Researcher: The target is a MIP18 family-like domain-containing protein from Bacteroidota. What is its site like?

Modeller: It combines hydrophobic, proline-containing loops with helices bearing acidic and nonpolar side chains. All structures and binding outcomes here are computer predictions, not measurements.

Researcher: The target sequence is MINKDNVIEILKTVFDPEIPVNIWDLGIVYNVEITENNDIIITMTMTAPNCPISEMILDDVKASLSNLEGVNDIKINLTFDPPWSPDMMSEEAKLQLGLF

The starting design, a 90-residue minibinder, is SLSPEERERIKAIILRQAMGFLNFYARNFKRGFLSLEEVLGYALKYLREVNDPEITRRIIERAEEYVEENPEDEGARRILEEIKKLLAQQ

Predicted starting complex, target first:
């Protein structure tokens, strides 16, 4: 059974190297769609367009989501529109990075 | 100024993220995407920014397990020693 909450929990296990916060709390995941065919479509960005390990991060997302029971296909739509900004971070991420 | 409760909440958030950060990099080391030296290098960079001895100590504890399992990685051992020196300065 694929549900959105399980997808989100997996996304919280994936981290950014330049800002050591999981990609969900960082705010770089713009949309999570689960189709009627059990495809998972992630629309997401990176904090910088030329991140040298971005391919590792995207591969880790795919590998981690592939462990969900019933998943058919996993597609990542990488976009930089809108560009990411720090305001997109969760309260917890902002506290970790800027309030201590 | 932060209340004691707010400080404790922030510290818990940082620790959880630090442990998640280390676990993420460790699995990508096991997958062959990163060396253990690279993993510990990212950890050291993070710990310098956090500058918290309890978090540093917790990360040393976990990192020692990985270094013991990979005794041939001299670079990883060197960075672990740098992290221990960081703890002594905190």
């Amino acid at each position: 059974m694929i549900n959105k909450d399980n997808v989100i929990e997996i996304l919280k296990t994936v981290f950014d190297p330049e800002i050591p916060v999981n990609i969900w709390d960082l705010g770089i995941v713009y949309n999570v769609e689960i189709t009627e065919n059990n495809d998972i479509i992630i629309t997401m960005t990176m904090t910088a367009p030329n991140c040298p390990i971005s391919e590792m991060i995207l591969d880790d997302v795919k590998a981690s989501l592939s462990n969900l029971e019933g998943v058919n296909d996993i597609k990542i739509n990488l976009t930089f529109d809108p560009p990411w900004s720090p305001d997109m971070m969760s309260e917890e991420a902002k506290l970790q990075l800027g309030l201590f | 100024s932060l209340s004691p409760e707010e400080r404790e909440r922030i510290k818990a958030i940082i620790l959880r993220q630090a442990m998640g950060f280390l676990n993420f990099y460790a699995r990508n080391f096991k997958r062959g995407f990163l060396s253990l030296e690279e993993v510990l290098g990212y950890a050291l960079k993070y710990l310098r920014e956090v500058n918290d001895p309890e978090i540093t100590r917790r990360i040393i504890e976990r990192a020692e397990e990985y270094v013991e399992e990979n005794p041939e990685d001299e670079g990883a051992r060197r960075i672990l020693e740098e992290i221990k020196k960081l703890l002594a300065q905190q």

What happens with leucine in place of the binder's Ile10 and valine in place of Phe24?

Modeller: Ile10 touches target Leu95, while Phe24 rests against target Val14, Phe15, Met56 and Asp60. Both sit in the binder's first helix. The pair is predicted to impair binding severely, leaving no reliable pose. Valine may be too small to replace the ring, though either change could contribute.

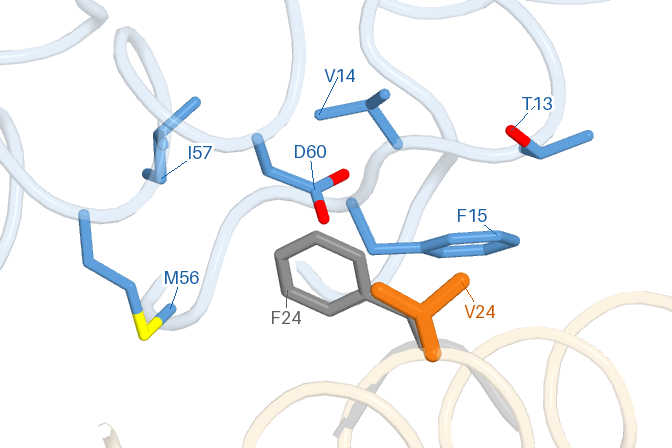
Valine in place of Phe24, overlaid on the earlier pose near target Phe15 and Met56, with the old side chain gray, the new orange and target residues blue. Each close-up shows one of several predicted models, with close polar atoms joined by dashes; some don't hold up in repeat predictions, and the text doesn't count them.

Researcher: And arginine in place of Lys45, in the second helix?

Modeller: Lys45 forms a salt bridge with target Glu18. The change is predicted to be tolerated, without gain, so lysine stays. Arginine keeps the charge but makes no lasting target contact.

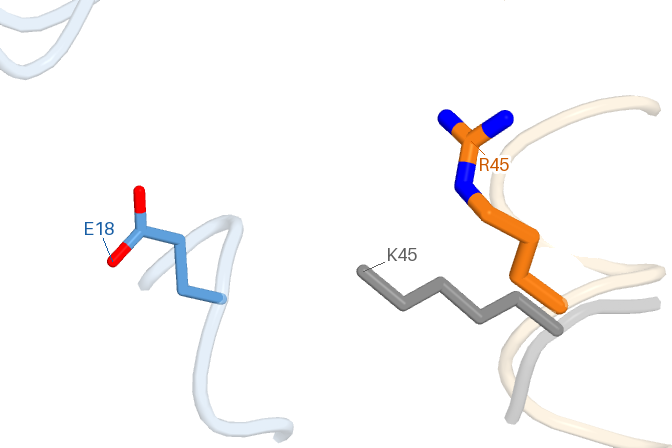
Arginine in place of Lys45, beside target Glu18.

Researcher: What about tyrosine in place of Phe33?

Modeller: This loop residue leans on target Met56. Predicted binding is essentially unchanged. Tyrosine adds a hydrogen bond to target Asp59, perhaps only replacing bonds to water. Phenylalanine stays.

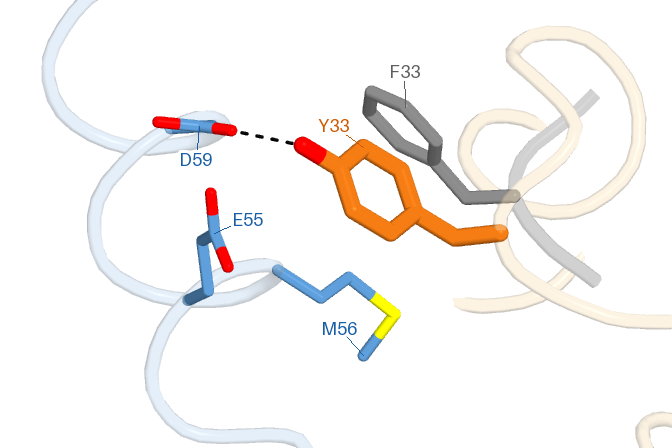
Tyrosine in place of Phe33, near target Met56 and Asp59.

Researcher: Isoleucine in place of Gln17, with arginine in place of Asn28?

Modeller: In the first helix, Gln17 touches target Gln96, while Asn28 touches target Met56 and hydrogen-bonds to Asp60. This is a far poorer predicted binder, with no dependable placement. Lost polar interactions or crowding by arginine could be responsible.

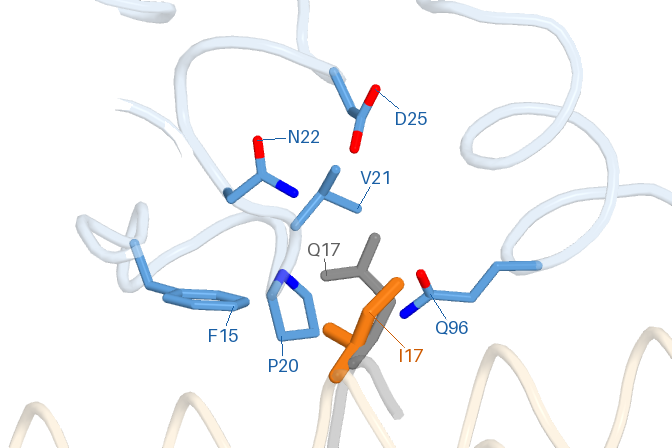
Isoleucine in place of Gln17, overlaid on the earlier pose near target Asn22 and Gln96.

Researcher: How about alanine in place of Ile10 and methionine in place of Glu49?

Modeller: Ile10 meets target Leu95; Glu49, in the second helix, has no stable target partner. Together the changes are predicted to improve binding, and this becomes the working design. Ala10 touches target Leu95 and Leu99, and Met49 reaches target Pro20. Binder Leu2 settles against target Leu95, Gly98 and Leu99, while binder Gln17 loses its packing. Broader nonpolar contact may explain the joint gain.

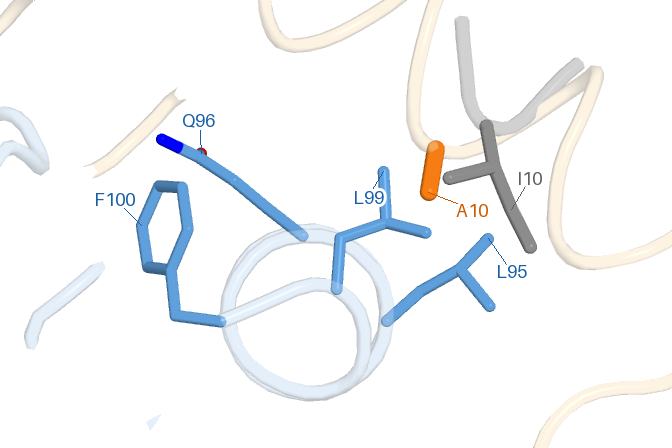
Alanine in place of Ile10, near target Leu95 and Leu99.

Researcher: Glutamine in place of Asn28, together with arginine in place of Lys45?

Modeller: Asn28 contacts target Met56 and Asp60, and Lys45 pairs with target Glu18. The combination is predicted to be advantageous and is carried forward. Both positions keep their partners, and Gln28 adds packing against target Asp60. Binder Arg27 loses a hydrogen bond to target Thr13, and binder Tyr42 leaves target Pro17. Glutamine's reach may be what helps, since Arg45 alone was neutral, albeit in an earlier design.

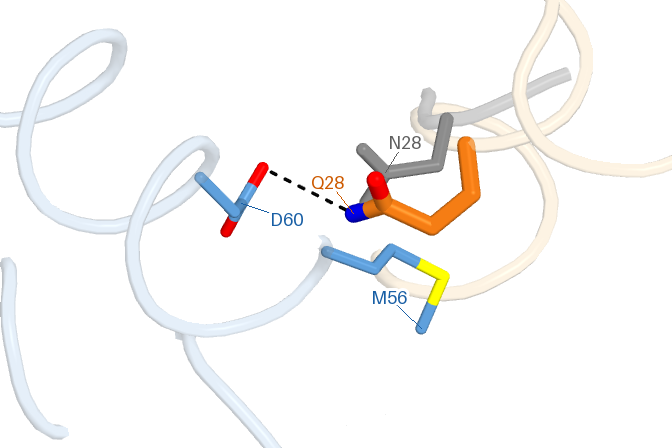
Glutamine in place of Asn28, beside target Met56 and Asp60.

Researcher: What of proline in place of Ile14 and isoleucine in place of Phe24?

Modeller: Ile14 lies against target Gln96, Leu99 and Phe100, and Phe24 covers the patch around target Phe15. The pair is predicted to be very damaging, and no trustworthy pose emerges. Proline may disrupt the first helix, and isoleucine lacks the ring's broad surface.

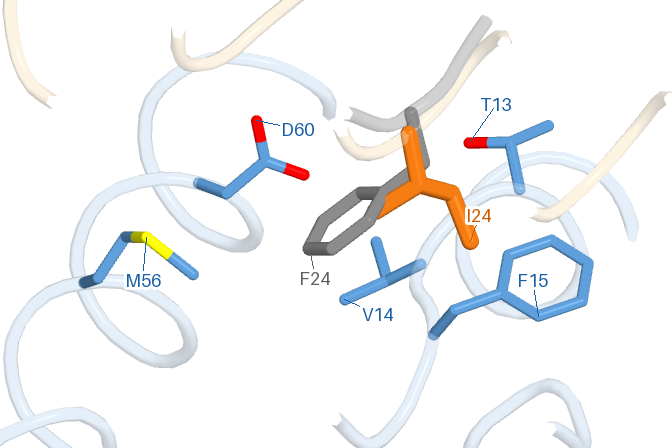
Isoleucine in place of Phe24, overlaid on the earlier pose near target Val14, Phe15 and Met56.

Researcher: And leucine in place of Tyr25?

Modeller: Tyr25, in the first helix, only grazes target Asp16 and Pro17. The variant is a better predicted binder and becomes the working design. Leucine itself just brushes target Pro17, but binder Phe21 now reaches that proline, binder Arg31 pairs with target Asp59, and binder Phe33 meets target Glu55. The smaller side chain plausibly lets its neighbours settle closer.

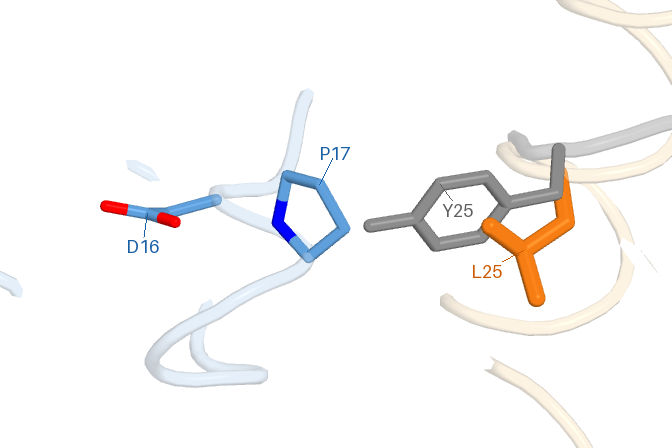
Leucine in place of Tyr25, near target Asp16 and Pro17.

Researcher: Isoleucine in place of Val50, with alanine in place of Gly75?

Modeller: Val50, in the second helix, touches target Phe100; Gly75, in the fourth, has no regular target contact. These changes are predicted to improve binding, and both are kept. Ile50 only skims target Phe100 and Ala75 gains no partner, so their contacts don't explain the result. Elsewhere, binder Ile13 reaches target Leu95, and binder Arg16 forms a salt bridge with target Glu92.

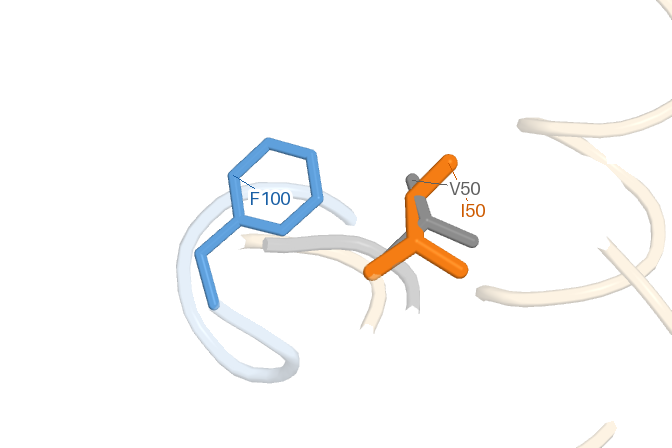
Isoleucine in place of Val50, beside target Phe100.

Researcher: What about tyrosine in place of Phe24 and leucine in place of Tyr42?

Modeller: Phe24 now contacts target Val14, Phe15, Pro17 and Met56; Tyr42, in the second helix, contacts target Pro17 and Glu18. This variant is a much poorer predicted binder. Tyr24 hydrogen-bonds to the backbone of target Phe15 but loses Pro17 and Met56, Leu42 loses target Glu18, and binder Ile13 loses target Leu95 and Gln96. New hydrogen bonding apparently cannot repay the lost packing.

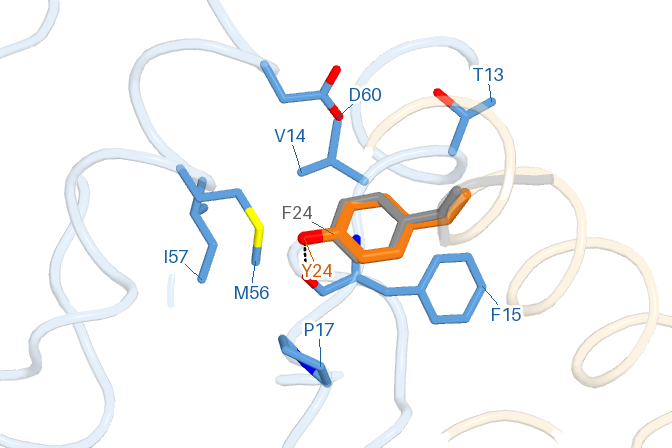
Tyrosine in place of Phe24, near target Phe15, Pro17 and Met56.

Researcher: Tyrosine in place of Arg27?

Modeller: From the first helix, Arg27 hydrogen-bonds to the backbone of target Thr13 and forms a salt bridge with Asp60. This change alone is predicted to impair binding greatly, and the pose becomes uncertain. Uncharged tyrosine probably cannot link those parts of the target.

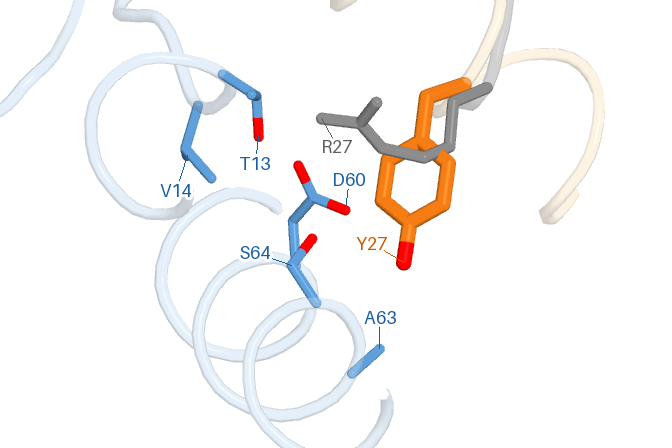
Tyrosine in place of Arg27, overlaid on the earlier pose near target Thr13 and Asp60.

Researcher: And tyrosine in place of Leu25, with glutamate in place of Arg27?

Modeller: Leu25 brushes target Pro17, while Arg27 links target Thr13 and Asp60. The combination is predicted to be severely damaging, with no convincing pose. Target Asp60 would likely repel glutamate, and restoring tyrosine reverses an earlier gain.

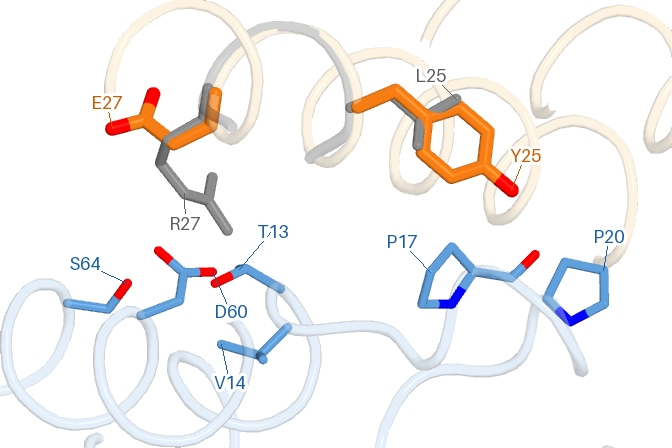
Glutamate in place of Arg27 and tyrosine in place of Leu25, overlaid on the earlier pose near target Thr13, Pro17 and Asp60.

Researcher: How about tyrosine in place of Phe21 and glutamine in place of Tyr46?

Modeller: Phe21, in the first helix, covers target Phe15, Pro17 and Pro20; Tyr46, in the second, touches target Pro20 and Phe100. The pair is predicted to impair binding. Tyr21 keeps its packing and hydrogen-bonds to the backbone of target Pro17, but Gln46 hardly reaches target Pro20. Losing the Tyr46 ring may be the cost.

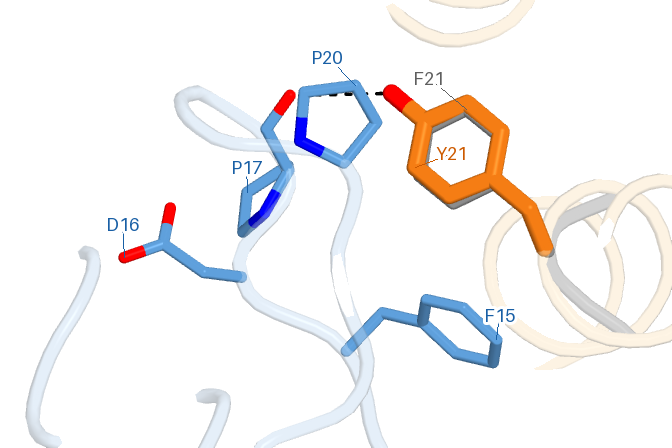
Tyrosine in place of Phe21, near target Phe15, Pro17 and Pro20.

Researcher: Methionine in place of Arg7, with arginine in place of Ile13?

Modeller: Early in the first helix, Arg7 touches target Leu99, and Ile13 touches target Glu92, Leu95 and Gln96. The result is a poorer predicted binder. Arg13 forms a salt bridge with target Glu92, but Met7 has no consistent contact, and binder Leu2 and Glu6 lose packing. This end seems to loosen.

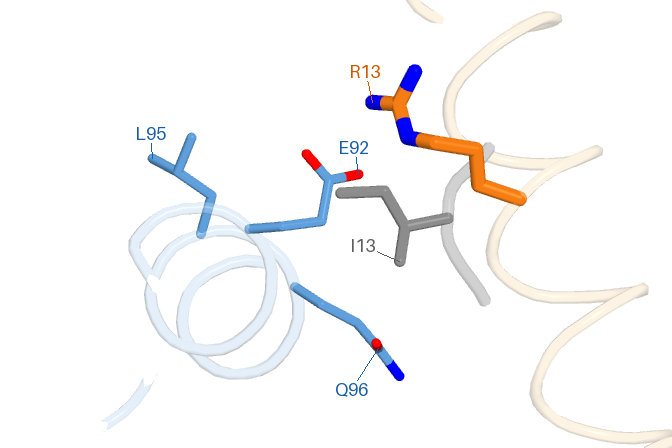
Arginine in place of Ile13, near target Glu92, Leu95 and Gln96.

Researcher: What of valine in place of Phe21 and tyrosine in place of Arg31?

Modeller: Phe21 spans target Phe15, Pro17 and Pro20, while Arg31, late in the first helix, forms salt bridges with target Asp59 and Asp60. Together they are predicted to be damaging changes. Val21 retains only target Phe15, and Tyr31 grazes target Asp60. Lost packing and lost charge could both matter.

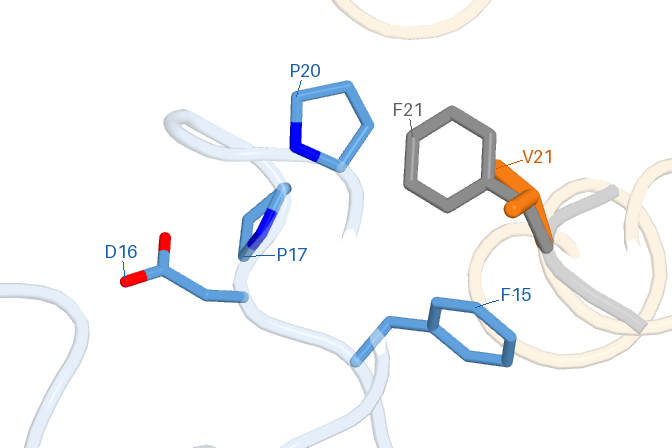
Valine in place of Phe21, near target Phe15, Pro17 and Pro20.

Researcher: Valine in place of Phe24, with histidine in place of Arg31?

Modeller: Phe24 joins the target's Phe15 loop to its Met56, and Arg31 pairs with the target's aspartates. This is a far poorer predicted binder. Val24 touches only target Phe15, and His31 holds no lasting contact, probably because neither has the original reach and histidine is mostly uncharged.

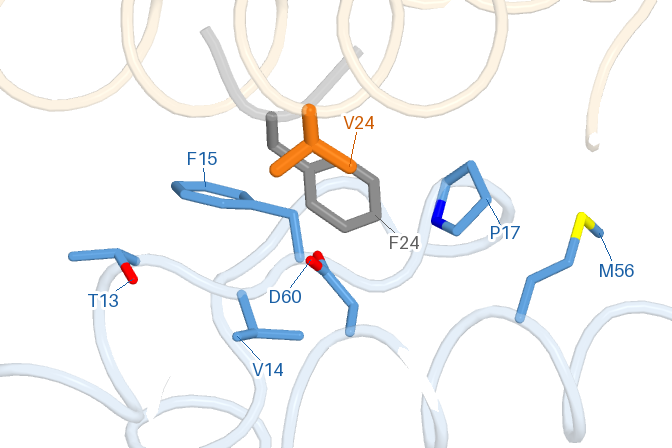
Valine in place of Phe24, near target Phe15, Pro17 and Met56.

Researcher: And leucine in place of Glu6, with valine in place of Phe21?

Modeller: Glu6, in the first helix, rests on target Leu95, and Phe21 on target Phe15, Pro17 and Pro20. These changes are predicted to impair binding. Leu6 keeps its partner, while Val21 again loses the prolines, making the missing ring the likelier cause.

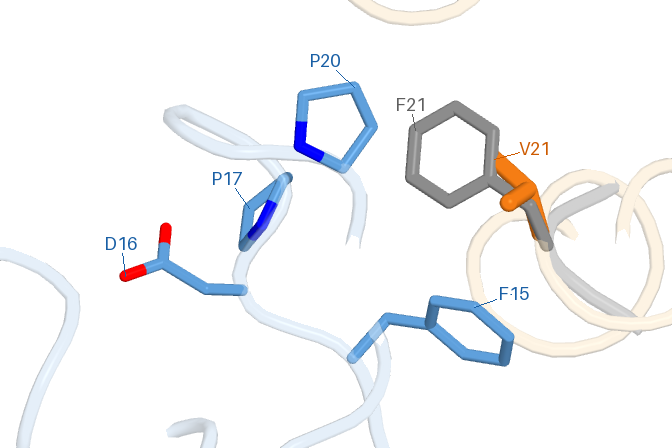
Valine in place of Phe21, beside target Phe15, Asp16, Pro17 and Pro20.

Researcher: What about serine in place of Leu2?

Modeller: From the binder's opening loop, Leu2 touches target Leu95, Gly98 and Leu99. The change is predicted to be tolerated, without gain, so leucine stays. Serine merely skims target Gly98, and binder Arg7 leaves target Leu99, suggesting that these edge contacts add little.

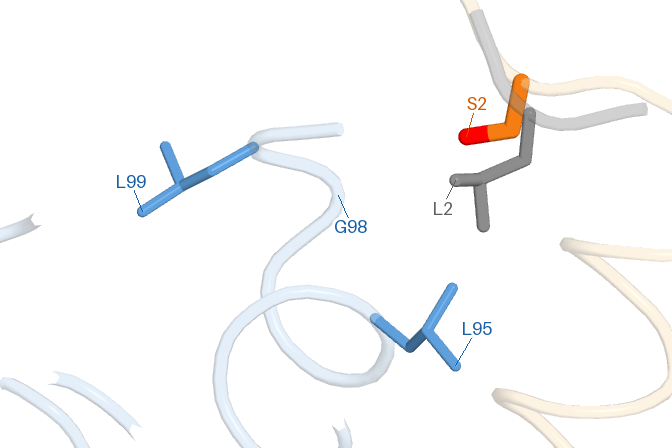
Serine in place of Leu2, near target Leu95, Gly98 and Leu99.

Researcher: Which design comes out best overall?

Modeller: The working design with Ala10, Leu25, Gln28, Arg45, Met49, Ile50 and Ala75 is a far better predicted binder than the start, with a confidently modelled interface. Its sequence is SLSPEERERAKAIILRQAMGFLNFLARQFKRGFLSLEEVLGYALRYLRMINDPEITRRIIERAEEYVEENPEDEAARRILEEIKKLLAQQ

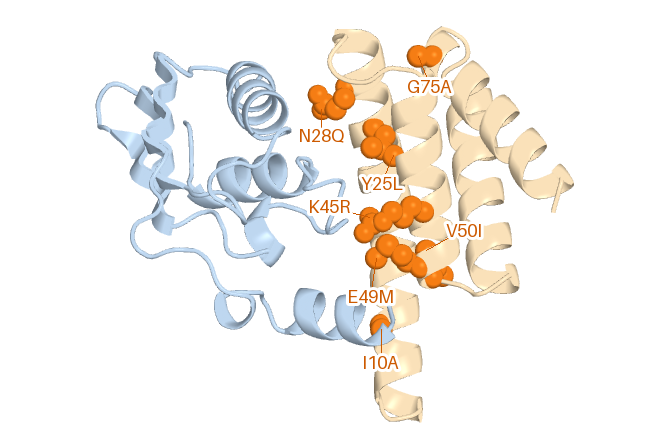
The whole final complex, with the target pale blue, the binder pale orange and side chains that differ from the start as orange spheres.

Researcher: So what does this target want from a binder?

Modeller: The predictions favor binder Phe21 and Phe24 over the target's loop from Val14 to Pro20, with binder Tyr46 and Met49 against target Pro20 and Phe100, although these positions only change in pairs. They also favor positive charge facing target Asp59 and Asp60: binder Arg27 has the clearest support, with Arg31 and polar Gln28 alongside. Nonpolar binder Ala10, Ile13 and Ile14 suit the target's helix around Leu95, and leucine suits binder position 25 better than tyrosine.

The predictions argue against shrinking the central rings, removing or reversing the charge facing the aspartates, and probably putting proline in the first helix. Above all, they favor keeping broad hydrophobic packing over trading it for an extra hydrogen bond or salt bridge.